Interviewer: The target is an ABM domain-containing protein from Actinomycetes: MRYLAQAIHYPKPEHRDDLIAAMGRMRAASAAVDGLEEIGGFEDADAGRLVAISVWSSLEAFQAGMAQLGAAIADVPFDEWERQKGSMQVFPQVA

The starting nanobody, numbered sequentially rather than by an antibody scheme, is: EVQLVESGGGLVQAGGSLRLFCAASGFTFSDSIMSWLRQAPGKRREWVALITSSGITKYADSVKDRFTISRDNAKNTVSLQMNSLKPEDTAIYFCARNSEEEISKGYWQYDYWGQGTQVTVSS

Folding the sequences together gives this model.
């Protein structure tokens, strides 16, 4: 069963490019991740937020893959770079 | 409350072996994904290996077939057997965890506890 993960980040204006660079490191690392089918970073500029999506072949692939990808951003101080805490939601595919 | 304490590092000649240990407390170990990361001087931390709660293992290409991660849920430990060590493996090695449940709720950042354990491989 495939899963969609959606992550939302609220960068401080002075750290928007820093968070985009971190998203780029995750995307670069994604080439080595089993069970990852799609990944992309997007911006909602009017709301000042960044949206990352990924599609996974299974929940276990998502969990292991996110742990692996987390290394690419292990040094990111989210509490210093975000104006509010981000979120992630994970949804099973139903259609 | 979460504590991860790495040990087993040291100086070894190229081609040698070391075994690292990570002692865990303060969380439900058996539900966690456990990872090893490393950081060489002047470089960003990089992922080395992970083991899921179900025992699935994954390795970075640079260490595949030389390193083996394992876990002992009765002792709340994860270990990293490192064989055929190369000078490029010289780094501080860190143990990290993610809860599988917390990842699914969006809490997927690594937790790093302590200073890591130094591995130095001489030629």
């Amino acid at each position: 069963m495939r899963y969609l993960a959606q992550a939302i980040h609220y960068p401080k204006p002075e750290h928007r490019d820093d968070l985009i660079a971190a998203m780029g490191r995750m995307r670069a690392a994604s080439a080595a991740v089993d069970g990852l089918e799609e990944i992309g970073g997007f911006e909602d500029a009017d709301a000042g937020r960044l949206v990352a999506i990924s599609v996974w072949s299974s929940l276990e692939a998502f969990q292991a893959g996110m742990a692996q990808l987390g290394a690419a951003i292990a040094d990111v101080p989210f509490d210093e770079w975000e104006r509010q805490k981000g979120s992630m939601q994970v949804f099973p595919q139903v259609a | 409350e979460v504590q991860l304490v790495e040990s087993g590092g040291g100086l070894v000649q190229a081609g040698g072996s070391l075994r690292l240990f990570c002692a865990a407390s303060g969380f439900t170990f058996s539900d966690s994904i456990m990872s090893w990361l490393r950081q060489a001087p002047g470089k960003r931390r990089e992922w080395v290996a992970l083991i899921t709660s179900s025992g699935i293992t994954k390795y970075a290409d640079s260490v595949k077939d030389r390193f083996t991660i394992s876990r002992d849920n009765a002792k709340n430990t994860v270990s990293l057997q490192m064989n055929s060590l190369k000078p490029e493996d010289t780094a501080i090695y860190f143990c990290a965890r993610n809860s599988e449940e917390e990842i699914s709720k969006g809490y997927w950042q690594y937790d790093y506890w302590g200073q890591g354990t130094q591995v130095t491989v001489s030629s």

Designer: All structures and effects on binding here are computed predictions, with nothing measured.

Interviewer: The first step is G106S, in the binder's CDR3. What happens?

Designer: The variant is expected to be a much weaker binder. Glycine only grazes target M88, and with serine the complex cannot be placed reliably. The loop may need glycine's small size or backbone freedom in this sequence. The starting design remains the reference, the best so far.

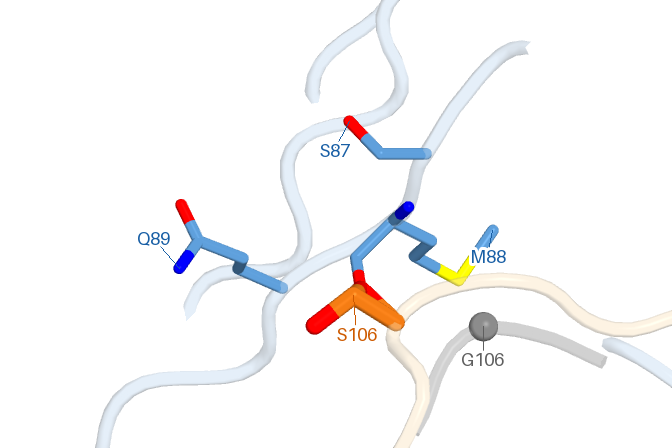
G106S near target S87, M88 and Q89, with the old side chain gray, the new one orange and target residues blue. The close-ups each come from a single predicted structure, whose polar contacts are dashed; the text counts only contacts that most of the models share.

Interviewer: What about T57I in CDR2?

Designer: It is expected to bind about as well, so the reference stands. Neither threonine nor isoleucine makes lasting contact with the target, which probably leaves the extra hydrophobic surface unused. Elsewhere, binder Y107 loses touch with target K85.

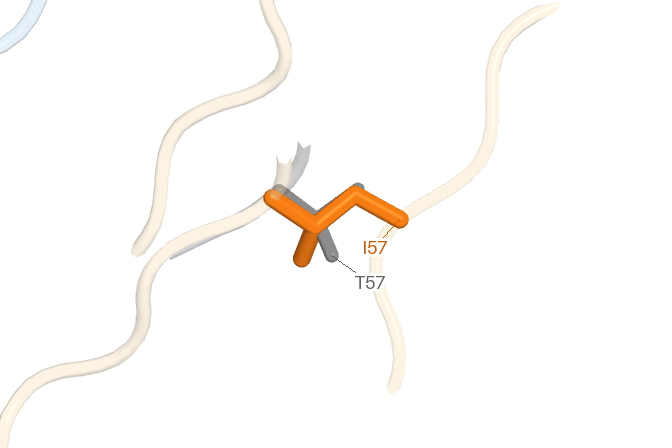
T57I, with no target residue close enough to draw.

Interviewer: And Q109P in CDR3?

Designer: A stronger binder is expected, and this becomes the reference. Glutamine lies against target F78, whereas proline rests on target M66. Its nonpolar ring suits methionine, and its restricted backbone may steady the loop. Binder Y107 again leaves target K85, so that contact seems dispensable.

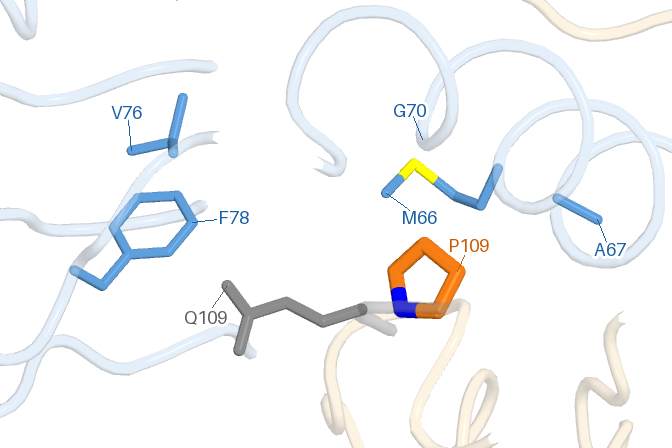
Q109P with target M66, A67, G70, V76 and F78.

Interviewer: With P109 in place, what does G106S do?

Designer: It is again expected to give a much weaker binder, and glycine stays. Either residue just brushes target M88, but other contacts suffer: binder I33 and L50 lose target A67, and binder E100 loses its backbone hydrogen bond with target Q63. The replacement appears to disturb how the binder sits on that helix.

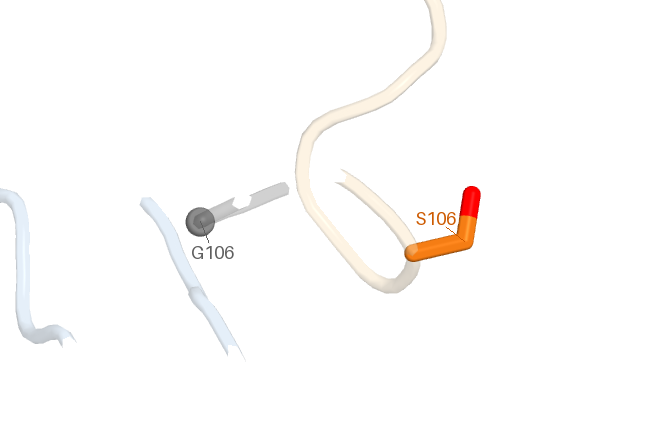
G106S, with the old binder laid onto the new pose and no target residue close enough to draw.

Interviewer: How does N98T, at the base of CDR3, fare?

Designer: This one is expected to be a stronger binder and becomes the reference. Both side chains touch target A67, so the contacts alone do not explain the gain. Plausibly, threonine's methyl group is a better neighbour for alanine than asparagine's polar amide.

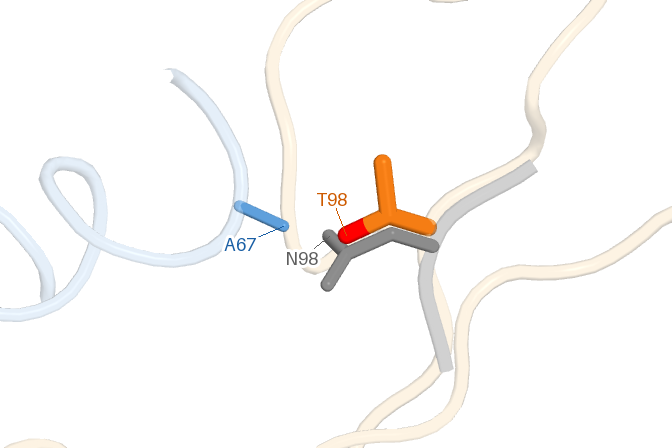
N98T beside target A67.

Interviewer: What comes of S104L, further along that loop?

Designer: Predicted binding is about unchanged, and serine is retained. Its hydrogen bond to target Q63 gives way to leucine packing against target L59, F62 and Q63, while binder W108 loses target M66. The gains and losses may simply cancel.

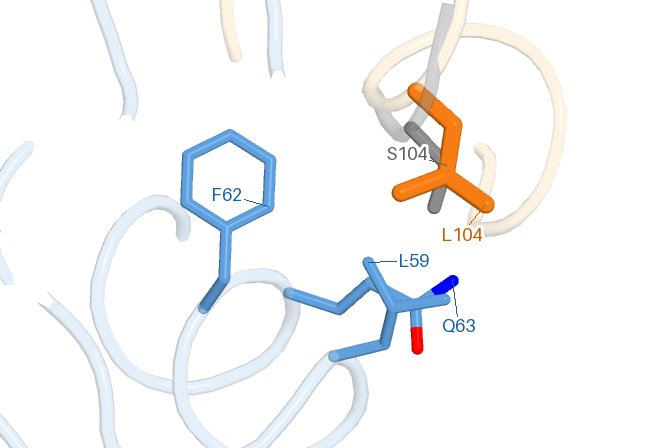
S104L with target L59, F62 and Q63.

Interviewer: And I33S in CDR1?

Designer: The expectation is a much weaker binder, so the reference keeps isoleucine. It sits against target Q63 and A67, one helical turn apart, while the serine variant has no dependable bound arrangement. A short polar side chain probably cannot cover that surface as a branched hydrocarbon does.

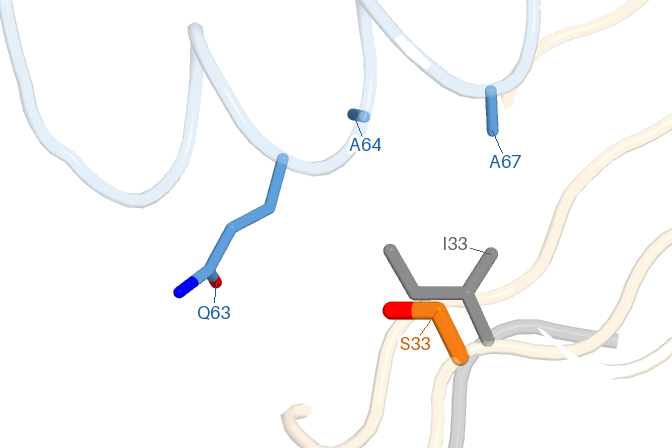
I33S with target Q63, A64 and A67.

Interviewer: What does L50N do in CDR2?

Designer: It is expected to be a weaker binder and is set aside. Leucine covers target A64, A67 and Q68. Asparagine instead makes a hydrogen bond to the backbone of target A64, and binder W108 loses target M66. The new bond apparently does not repay the lost packing and the cost of taking an amide out of water.

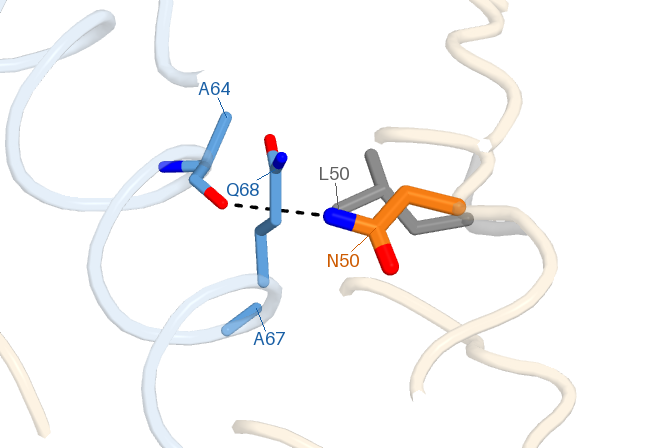
L50N with target A64, A67 and Q68.

Interviewer: How about K58V, also in CDR2?

Designer: That replacement is expected to yield a much weaker binder, and lysine stays. Lysine forms a salt bridge with target D34, in a loop. Valine, short and uncharged, only skims target Q68, so the missing charge pair is the likely cause.

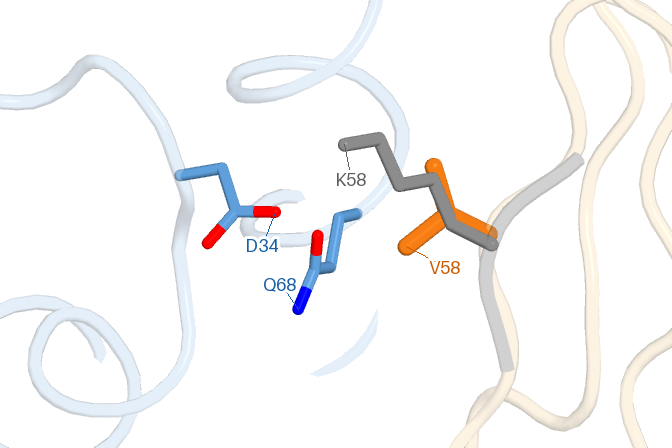
K58V with target D34 and Q68.

Interviewer: The reference now carries P109 and T98. What does G106S do here?

Designer: Here it is expected to make a stronger binder, and it joins the reference. Glycine lightly touches target M88 and V90, and serine only M88, but the surrounding contacts reorganize. Binder Y107 gains target H9 and F78, and binder S104 trades its hydrogen bond to target Q63 for contact with target V90. Binder I33 loses target A67, and binder W108 loses target M66.

Only N98T separates this background from the previous one in which G106S appears. That suggests threonine lets the loop accommodate serine in a useful arrangement.

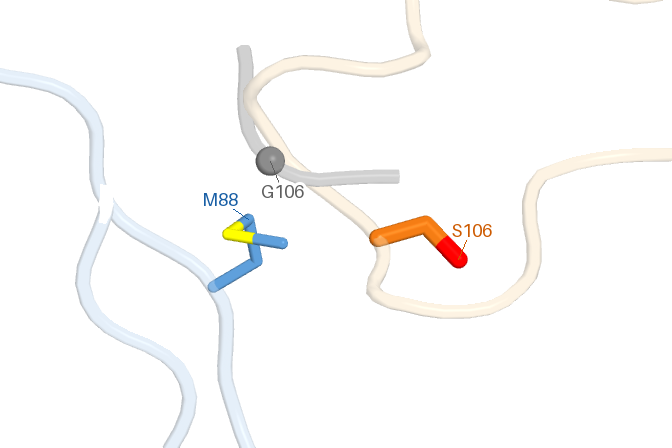
G106S beside target M88.

Interviewer: What follows from I103F in CDR3?

Designer: A much weaker binder is expected, leaving the reference as it is. Isoleucine fits against target F62, Q63 and M66, and phenylalanine loses M66. Binder Y107 and W108 gain target M88 and I73, respectively, but Y107 gives up a hydrogen bond to the backbone of target G86. Binder L50 and S104 also part from target A67 and V90. The rigid ring may be too bulky for this spot.

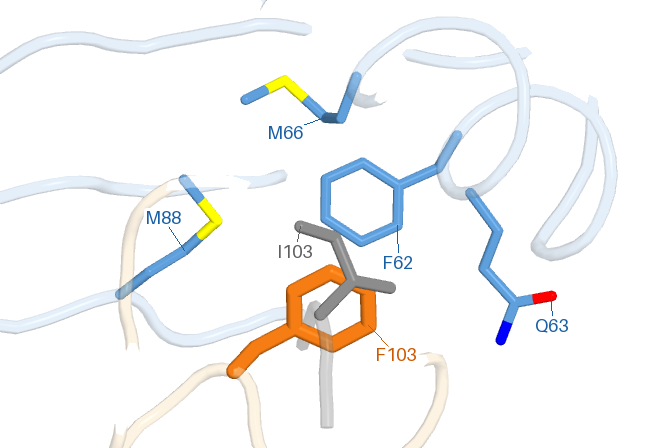
I103F with target F62, Q63, M66 and M88.

Interviewer: And W108Q, in the same loop?

Designer: It is expected to be a stronger binder and is carried forward. In this reference, tryptophan leans only on target F78, and glutamine keeps that contact. Meanwhile binder Y107 gains target E82, and binder P109 gains target M66. Removing the large indole may let its neighbours settle closer.

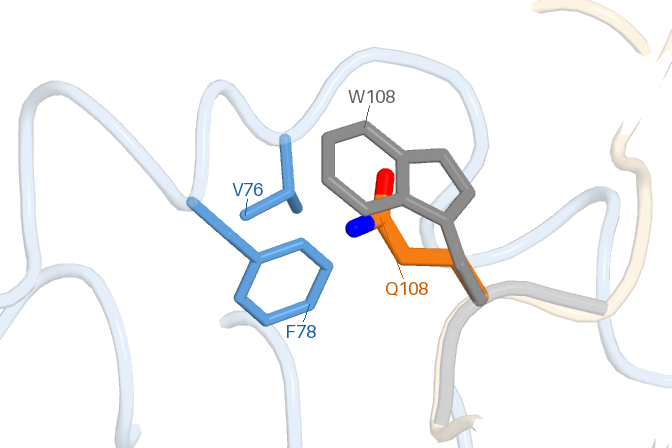
W108Q with target V76 and F78.

Interviewer: What happens with T98N, which restores the starting residue?

Designer: The result is expected to be a much weaker binder, so threonine remains. Its packing against target A67 dwindles to a glancing touch with asparagine, and the binder shifts position. Binder L50 loses target A67 and Q68, and binder E100 loses its backbone hydrogen bond with target Q63. Every variant pairing N98 with S106 has fared badly, which supports a coupling between these binder positions.

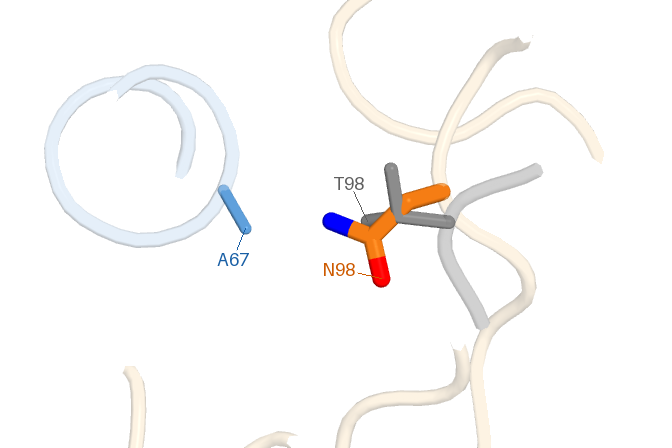
T98N beside target A67.

Interviewer: How does S104L fare on the present reference?

Designer: It is expected to be a comparable binder and is not adopted. Serine touches target V90, and leucine adds target L59 and F62, while binder Y107 picks up target A7. The contacts do not show why this extra packing brings no predicted benefit.

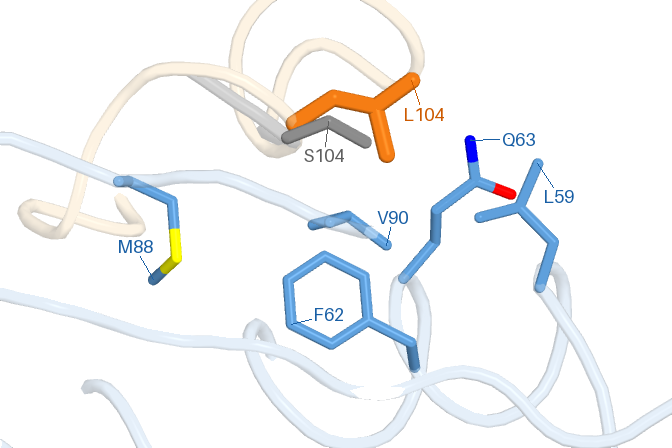
S104L with target L59, F62, Q63, M88 and V90.

Interviewer: What about S54G in CDR2?

Designer: No real change in binding is expected, and the reference holds. In the starting design this serine has a hydrogen bond to target E60, but by now it has no persistent partner, and neither does glycine. There seems to be little to lose.

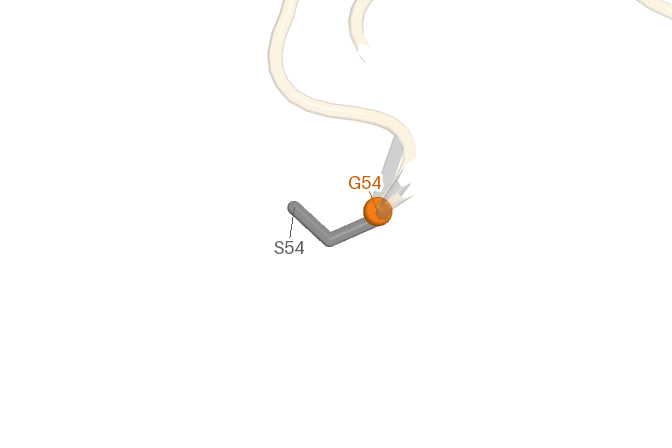
S54G, with no target residue close enough to draw.

Interviewer: And K58Y in that loop?

Designer: This step is expected to give a much weaker binder, so lysine is kept. Tyrosine lies against target A64 but gives up the salt bridge to target D34. In the binder's CDR3, Y107, P109 and Y110 gain target A7, A67 and A71, respectively, while T98, I103 and Y107 lose target A67, F62 and E82. With valine and tyrosine both faring poorly, lysine's charge and reach probably matter.

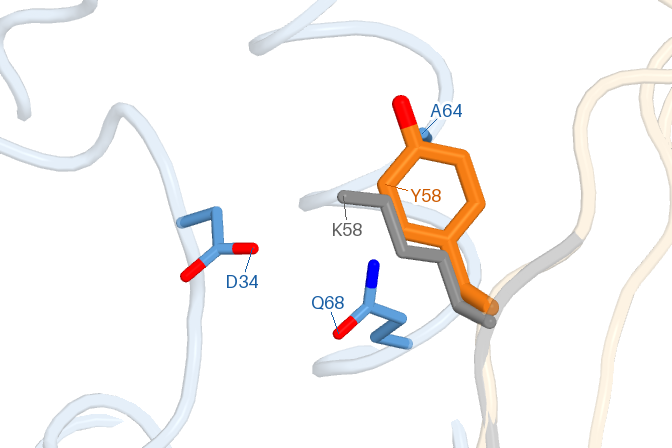
K58Y with target D34, A64 and Q68.

Interviewer: Which design ranks highest overall?

Designer: The one carrying N98T, G106S, W108Q and Q109P, all in CDR3. It is expected to be a much stronger binder than the start, and its interface is modelled with confidence. Its sequence is: EVQLVESGGGLVQAGGSLRLFCAASGFTFSDSIMSWLRQAPGKRREWVALITSSGITKYADSVKDRFTISRDNAKNTVSLQMNSLKPEDTAIYFCARTSEEEISKSYQPYDYWGQGTQVTVSS

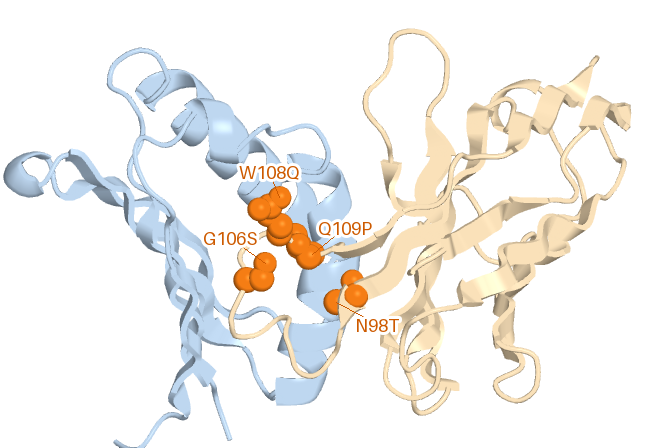
The whole final complex, with the target pale blue, the binder pale orange and side chains that differ from the start as orange spheres.

Interviewer: What does this target want from a binder?

Designer: The predictions favor close, largely nonpolar cover of the target's helical surface from F62 to A71. Binder I33, L50 and T98 converge on target A67, while binder I103 and P109 meet target M66. That means aliphatic side chains at 33, 50 and 103, threonine at 98 and proline at 109, together with lysine at 58 to pair with target D34.

In the final model, binder Y107 also hydrogen-bonds to target E82 and the backbone of G86, binder Y110 to the backbone of target A67 and A71, and binder R44 forms a salt bridge with target D75. No step varies those three, so their preferences are unknown. Glutamine is favored over tryptophan at binder 108, and serine at 106 only alongside T98. The replacements at binder 54, 57 and 104 make little difference.

The predictions argue against serine at binder 33, asparagine at 50 or 98, phenylalanine at 103, and giving up the positive charge at 58.